# Designing a minibinder against a Streptomyces tetracyclin repressor-like protein

The target is a tetracyclin repressor-like C-terminal domain-containing protein from Streptomyces.

Target sequence: MATNWLKSLRDGISQPAIRTAVLAVTAQADHDPDSAQALVRIGQDRHASLNTLLEPSGVEIDDTEFTLLHGPVLARLFLDRGQVTDGFIDATVAQWLTTLDSSQRPGARRGR

Starting binder sequence: SSFLENLLEAIEANIKGLKKLLKDLKEKGKSKRVKKEIKITKEKIKEFEKFYEEVKDYKDEQDKKNQ

This is the structural model for those sequences.
Amino acid sequence: MATNWLKSLRDGISQPAIRTAVLAVTAQADHDPDSAQALVRIGQDRHASLNTLLEPSGVEIDDTEFTLLHGPVLARLFLDRGQVTDGFIDATVAQWLTTLDSSQRPGARRGR
Amino acid sequence: SSFLENLLEAIEANIKGLKKLLKDLKEKGKSKRVKKEIKITKEKIKEFEKFYEEVKDYKDEQDKKNQ
């Protein structure tokens, strides 16, 4: 579940036109409060979509847990400019699940 | 709502902000500095309108594949 959610994010952002648009909006947000609010809304909608996916598992993740899931993908794509392979996503989710297990949540331990 | 829908909304918000800036600049007068800023702002609007079209075209292609 978390794995497929993260693959969907990677696939959408990896498209060159989408990647370029995301970078341009992000850069403009420093200078335009409306653009900054639109980015916040994107994040909130993505966070809510993940919690909806996790609802049958009895899990609701917070802002830190949400950022830990998708942060490595954004860093790989925008900062490292490398490929986000299925193997990288699997490793990211595996590490993320250990973070949820240390919080002792009954349904939080897996997104695979 | 999908990621692509939210991205289109963000691009629209950028265009709206730039158009407001353009209106404000046109009210400030006719100095060479203000005219240069008007030109730059118009070019940014065209660039973001192009981003909007490209994202929209990609979204429409994805929506066709999912039907």
């Amino acid at each position: 579940m978390a794995t497929n959610w993260l693959k969907s994010l990677r696939d959408g952002i990896s498209q060159p036109a989408i990647r370029t648009a995301v970078l341009a909006v992000t850069a403009q947000a420093d200078h335009d409060p409306d653009s900054a609010q639109a980015l916040v809304r994107i994040g909130q909608d993505r966070h809510a979509s993940l919690n909806t996916l996790l609802e049958p598992s009895g899990v609701e993740i917070d802002d830190t847990e949400f950022t830990l899931l998708h942060g490595p993908v954004l860093a790989r794509l925008f900062l490292d400019r490398g490929q986000v392979t299925d193997g990288f996503i699997d490793a990211t989710v595996a590490q993320w699940l250990t973070t949820l297990d240390s919080s002792q949540r009954p349904g939080a331990r897996r997104g695979r | 709502s999908s990621f692509l829908e939210n991205l289109l909304e963000a691009i629209e918000a950028n265009i709206k902000g730039l158009k407001k800036l353009l209106k404000d600049l046109k009210e400030k007068g006719k100095s060479k500095r203000v005219k240069k800023e008007i030109k730059i702002t118009k070019e940014k609007i065209k660039e973001f309108e192009k981003f909007y079209e490209e994202v929209k075209d990609y979204k429409d292609e994805q929506d066709k594949k999912n039907q």

Every structure and binding outcome described here is a computational prediction, not a measurement.

## The middle and start of helix 1

Predicted binding by the I11E mutant resembles that of the starting design. The change swaps a hydrophobic side chain in the binder's first helix for an acidic one. Neither version can be placed reliably on the target, so there are no contacts to compare. The starting design remains the parent sequence, meaning the best design so far and the one from which the next mutant is made.

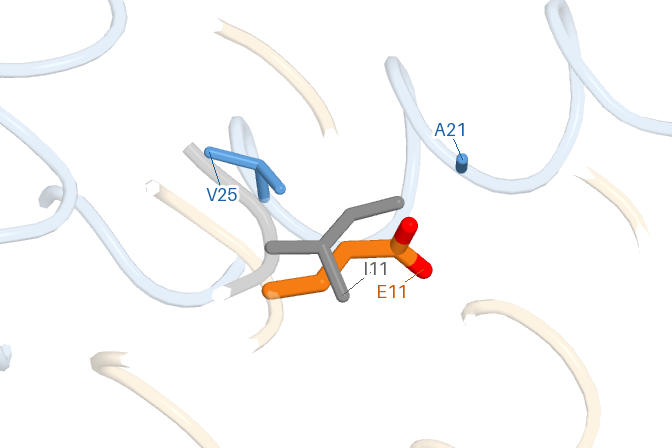
I11E is shown with target A21 and V25, with the old side chain in gray, the new one in orange and the target residues in blue. Dashes in these pictures mark polar contacts in a single prediction; the discussion ignores those that don't recur across predictions.

Here A13I is examined. Predicted binding to the target is greatly enhanced by it. With alanine at this helix 1 position the binder has no dependable placement, whereas with isoleucine it settles on the target, the new side chain resting against target D34. The larger side chain probably supplies packing surface that a methyl group cannot. A13I is carried forward.

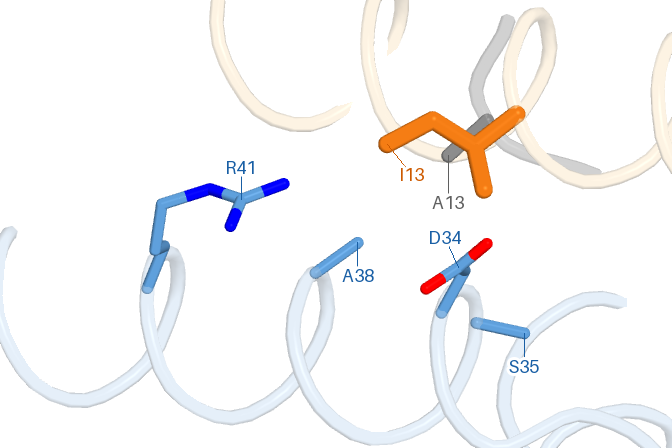
A13I is shown with target D34, S35, A38 and R41.

Consider F3L+N14S, both in helix 1. Relative to the parent sequence, the computed affinity is raised sharply. Binder F3 lies against target I18, I42 and R46, while the smaller L3 keeps only R46. Binder S14 preserves the hydrogen bond that N14 makes to target S35 but gives up its contact with target Q28. Elsewhere, binder L18 now meets Q28, binder N6 gains packing and a hydrogen bond with target D45, and binder F51 leaves target A21. A shorter polar residue at position 14 may let the helix sit better, although this mutant cannot separate the two changes. Both enter the parent sequence.

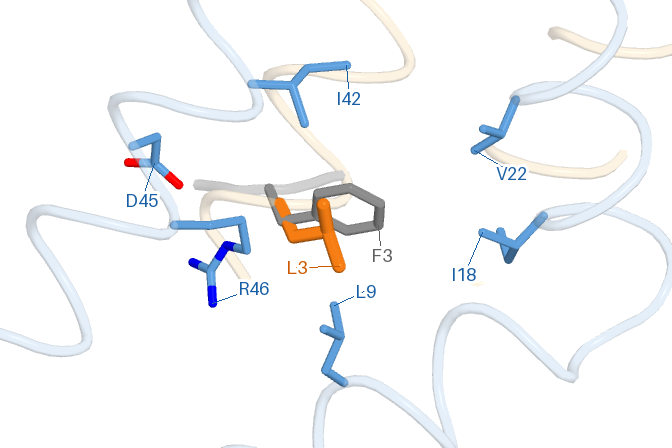
F3L is shown with target L9, I18, V22, I42, D45 and R46.

## Along the binding face of helix 1

In silico, the A10Q+L18T mutant's affinity declines steeply relative to the parent sequence. Binder A10 only grazes target V25, A38 and I42. Glutamine there presses against target V25, A38 and L39 and hydrogen bonds to the backbone of S35 and L39. At binder position 18, threonine replaces leucine's packing against target Q28 with a hydrogen bond. Binder K44 also bonds to Q28 and binder F51 regains target A21, but binder L7 loses target I18 and A21, and binder N6 no longer packs against target D45. One reading is that glutamine wedges the helix away from its hydrophobic contacts, though L18T may share the blame. Neither change is kept.

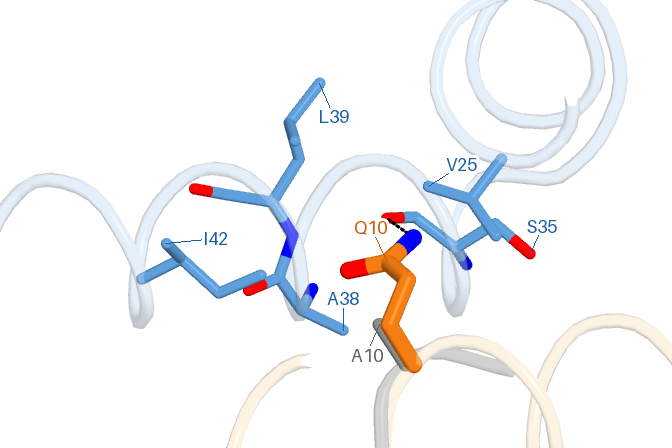
A10Q is shown with target V25, S35, A38, L39 and I42.

What S2N+S14V does to predicted binding is weaken it. S2, in the binder's N-terminal loop, hydrogen bonds to target D45 and R46, which asparagine merely brushes. At position 14, valine has no hydroxyl to offer target S35 and instead leans on target V25 and Q28, while binder L18 loses its hold on Q28. Both changes remove hydrogen bonds, and either could account for the decline. The parent sequence keeps both serines.

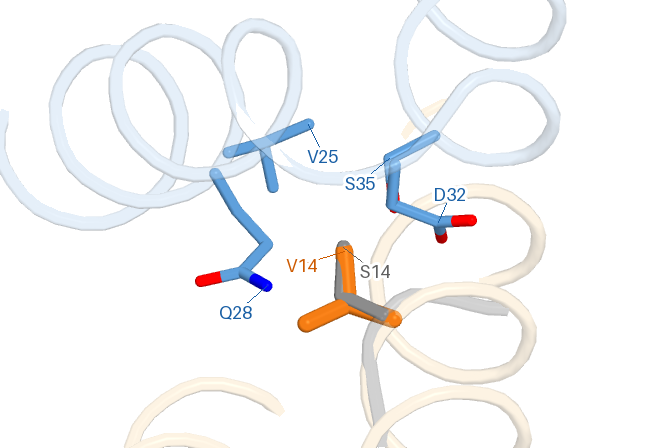
S14V is shown with target V25, Q28, D32 and S35.

Modelled binding by the L7R+E9L mutant trails that of the parent sequence by a wide margin. In the parent, binder L7 sits on a hydrophobic patch formed by target I18, A21 and V22, and binder E9 forms a salt bridge with target R41. Neither replacement holds a consistent contact, and the binder docks differently. A charged arginine is poorly suited to that nonpolar patch and is a likely cause, but the salt bridge disappears at the same time. Both changes are dropped.

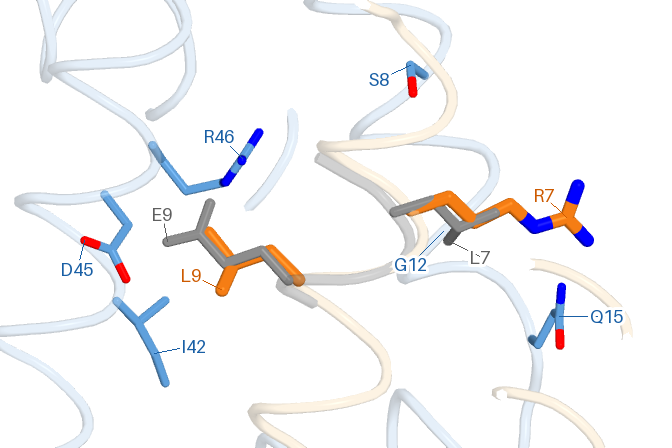
L7R+E9L is shown with target S8, G12, Q15, I42, D45 and R46, with the old binder overlaid on the new pose.

Here E9F+K44R is examined. Computed binding is essentially unaffected by it. Binder F9 trades the salt bridge with target R41 for packing against target A38 and R41. In helix 2, where binder K44 has no regular partner, arginine hydrogen bonds to target Q28. Binder N6 adds a hydrogen bond to R41, and binder A10 and I13 both settle against A38. These gains may simply offset the lost charge pair, or none of these contacts may matter much. The parent sequence stands.

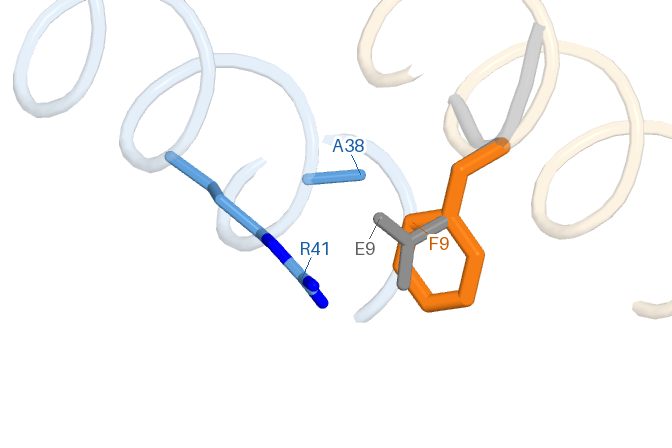
E9F is shown with target A38 and R41.

Consider L3F+I13K. Relative to the parent sequence, the expected affinity is neither clearly raised nor lowered. Phenylalanine at binder position 3 recovers target I18 and I42 alongside R46, while binder N6 loses both its packing and its hydrogen bond with target D45. Binder K13 rests against target D34 as isoleucine does. Lysine has a long aliphatic stem, so position 13 may need reach more than a purely hydrophobic side chain. Neither change is adopted.

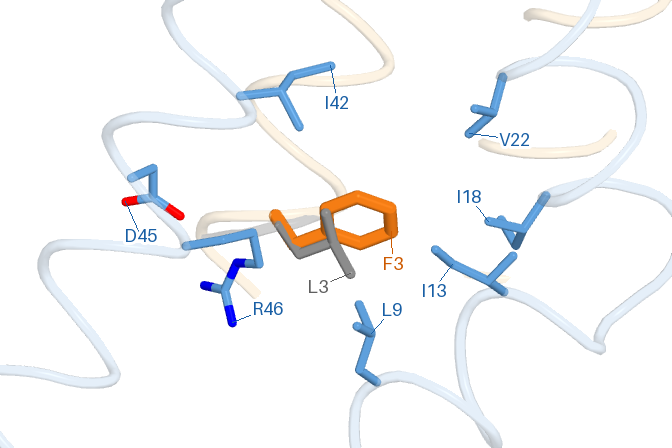
L3F is shown with target L9, I13, I18, V22, I42, D45 and R46.

## The surface shared by both helices

In silico, the N6D+F51H mutant's affinity improves over the parent sequence. Like asparagine, aspartate at binder position 6 lies against target I42 and D45, but it loses the hydrogen bond to D45 and puts a negative charge beside it. In helix 2, binder F51 contacts target T20 and A24, whereas the smaller, more polar H51 contacts T20 and A21. The backbone of binder S1 also gains a hydrogen bond to target R46.

Neighboring like charges are normally a cost, so the contacts do not fully explain the gain. Histidine may suit the partly polar surface near target T20, or the new terminal bond may compensate. Neither change can be credited alone, and both join the parent sequence.

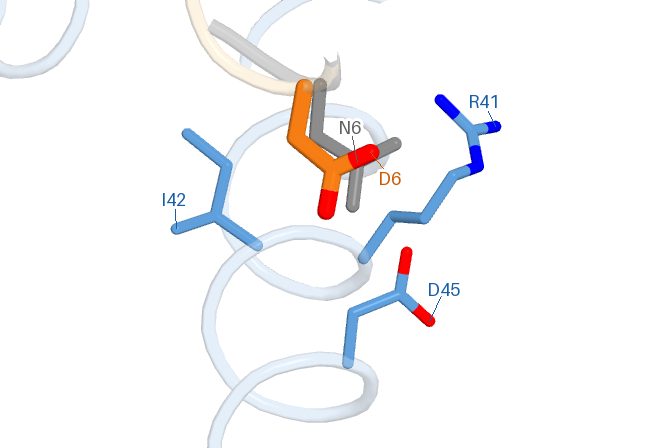
N6D is shown with target R41, I42 and D45.

What L7R+F48Q does to modelled binding is weaken it severely. In the parent, binder L7 covers target I18, A21 and V22, and binder F48 in helix 2 covers target A24, V25 and Q28. Together they span a largely nonpolar stripe along a target helix. With polar side chains at both positions, the binder no longer finds a reliable docking position. This large loss shares L7R with an earlier one, which suggests that position 7 needs a hydrophobic residue, though F48Q may contribute. The mutant is set aside.

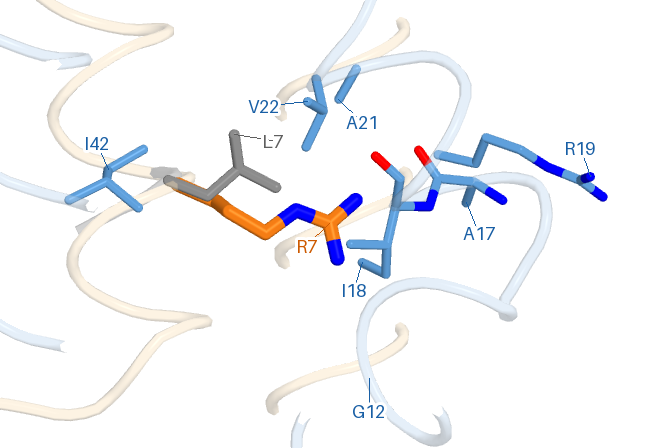
L7R is shown with target residues including I18, A21, V22 and I42, with the mutant overlaid on the earlier design's pose.

Predicted binding by the L4I+F48A mutant trails that of the parent sequence. Binder L4 packs against target I18, which isoleucine only skims. Alanine at position 48 fails to maintain the ring's contacts with target A24, V25 and Q28, and the hydrogen bond from binder S14 to target S35 also disappears. Removing the broad aromatic surface looks like the greater disturbance, although the changes arrive together. Neither is retained.

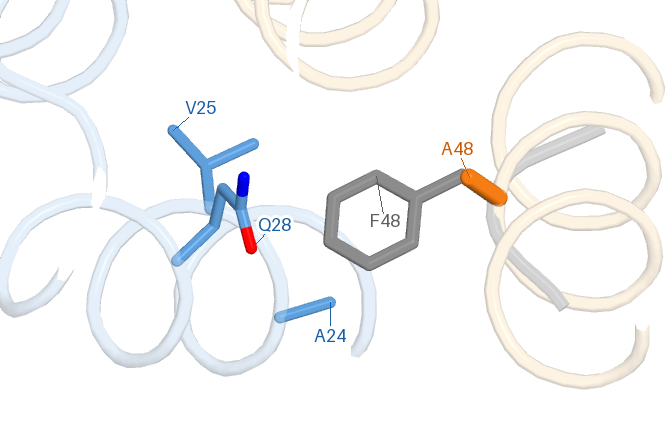
F48A is shown with target A24, V25 and Q28.

Here E54R+Y58E, toward the far end of helix 2, is examined. Expected binding is little affected by it. Binder position 54 makes only glancing contact with target A17 whichever charge it carries. Binder E58 preserves the tyrosine's packing against target Q15 and I18 and adds a hydrogen bond to Q15. An aromatic ring thus appears dispensable here, and the extra bond brings no evident benefit. The parent sequence is unchanged.

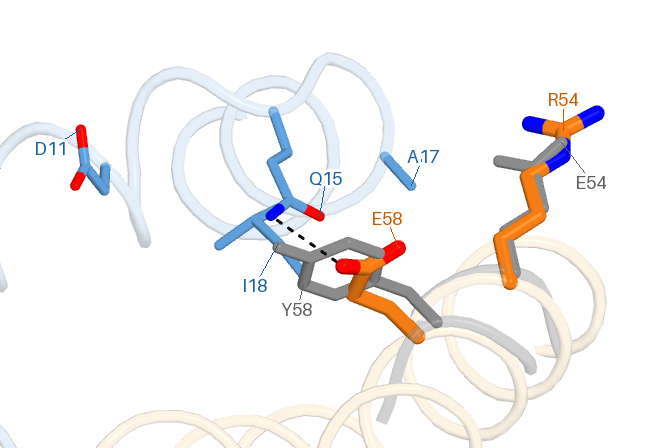
E54R+Y58E is shown with target D11, Q15, A17 and I18.

Consider E9D+K32P. The predicted affinity stays about where it is in the parent sequence. Aspartate keeps the negative charge at binder position 9 but is one methylene shorter, and the salt bridge to target R41 is lost. That bridge therefore seems to contribute little, which also points toward L7R as the main problem in L7R+E9L. Binder position 32 has no lasting target contact as either lysine or proline. It lies near the start of helix 2, which may explain why proline is tolerated. Neither change is carried forward.

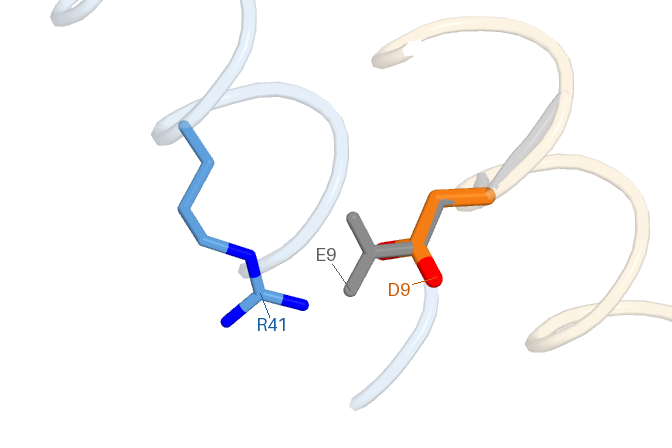
E9D is shown with target R41.

## The N-terminus and the first turns of helix 1

In silico, the L3F mutant's affinity is on par with the parent sequence. Binder L3 contacts only target R46, while phenylalanine also reaches target I13, I18 and I42. The contacts do not explain why this extra hydrophobic packing earns nothing. Since the reversal is neutral by itself, N14S is the likelier source of the earlier gain from F3L+N14S, with the caveat that the surrounding sequence now differs. L3 stays.

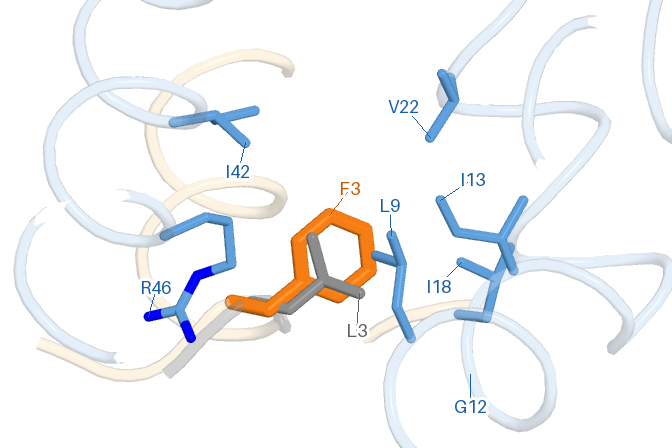
L3F is shown with target L9, G12, I13, I18, V22, I42 and R46.

What S1A+L18F does to computed binding is leave it much as it is. The hydrogen bond from binder position 1 to target R46 uses the backbone, so alanine makes it just as serine does. At binder position 18, phenylalanine lies against target Q28 as leucine does, and the larger ring finds no additional partner. The parent sequence is retained.

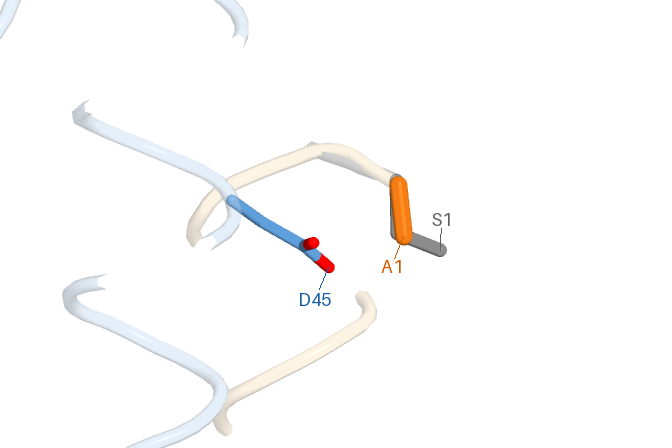
S1A is shown with target D45.

Modelled binding by the L4V mutant resembles that of the parent sequence. The shorter valine reduces leucine's packing against target I18 to a light touch, apparently at little cost. Isoleucine loosens the same contact, so this result suggests that F48A drives the decline in L4I+F48A. The parent keeps L4.

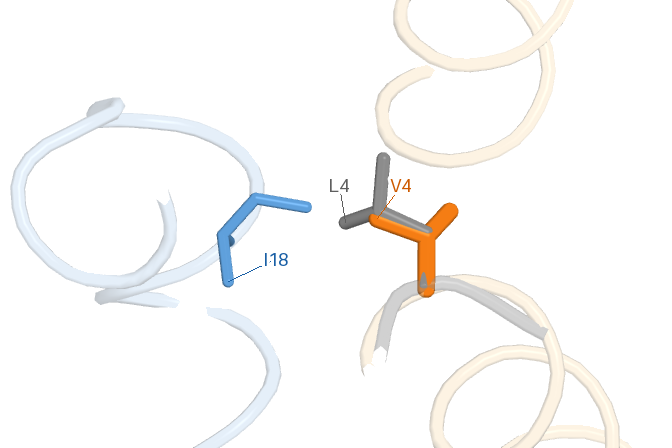
L4V is shown with target I18.

Here L7P is examined. Predicted binding to the target is greatly diminished by it. Of leucine's partners, target I18, A21 and V22, proline keeps only I18. Binder S1 loses its backbone bond to target R46, and binder H51 loses target T20. New contacts from binder I11, I13 and V55, to target A21, A38 and A17 respectively, do not make up the difference. Proline covers less of the hydrophobic patch and lacks the backbone NH that a helix uses for hydrogen bonding, so both lost packing and helix distortion are plausible causes. L7 remains in place.

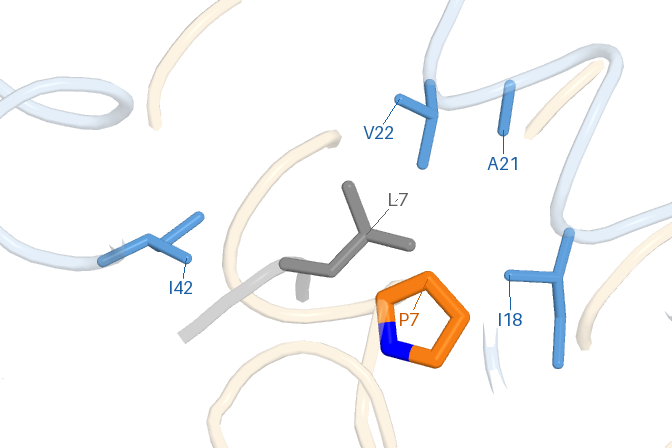
L7P is shown with target I18, A21, V22 and I42.

## The whole interface

The best design overall carries F3L+N6D+A13I+N14S+F51H. It is predicted to bind far better than the starting design, and its interface is modelled with confidence.

Final binder sequence: SSLLEDLLEAIEISIKGLKKLLKDLKEKGKSKRVKKEIKITKEKIKEFEKHYEEVKDYKDEQDKKNQ

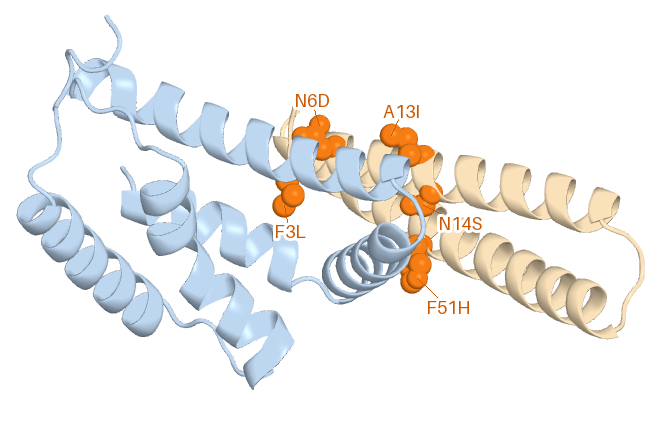
The final complex is shown with the target in pale blue, the binder in pale orange and the side chains that differ from the start as orange spheres.

The predictions favor a binder whose two helices cover the target's nonpolar stripe of I18, A21, V22, A24 and V25. Binder positions 7 and 48 appear to carry this interface: the first with a hydrophobic, helix-compatible residue such as leucine, the second with a large nonpolar one such as phenylalanine. Binder L4, V55 and Y58 add contacts around target I18.

Toward the target helix bearing D34 and S35, the predictions favor a side chain at binder position 13 long enough to pack against D34, such as isoleucine or lysine. On the evidence of paired changes, they also favor a small residue at position 10 and a small hydrogen-bonding one, serine, at position 14. Binder D6 and H51 are favored as a pair.

Binder positions 1, 3, 4, 9, 54 and 58 accept alternatives with little predicted effect, and position 18 takes leucine or phenylalanine. The changes to avoid are proline or arginine at position 7 and, with less certainty, a small or polar residue at 48, a bulky one at 10, and those that remove the hydrogen bonds at positions 2 and 14. Extra contacts alone do not reliably raise predicted affinity, especially when they come at the expense of the packing around binder L7.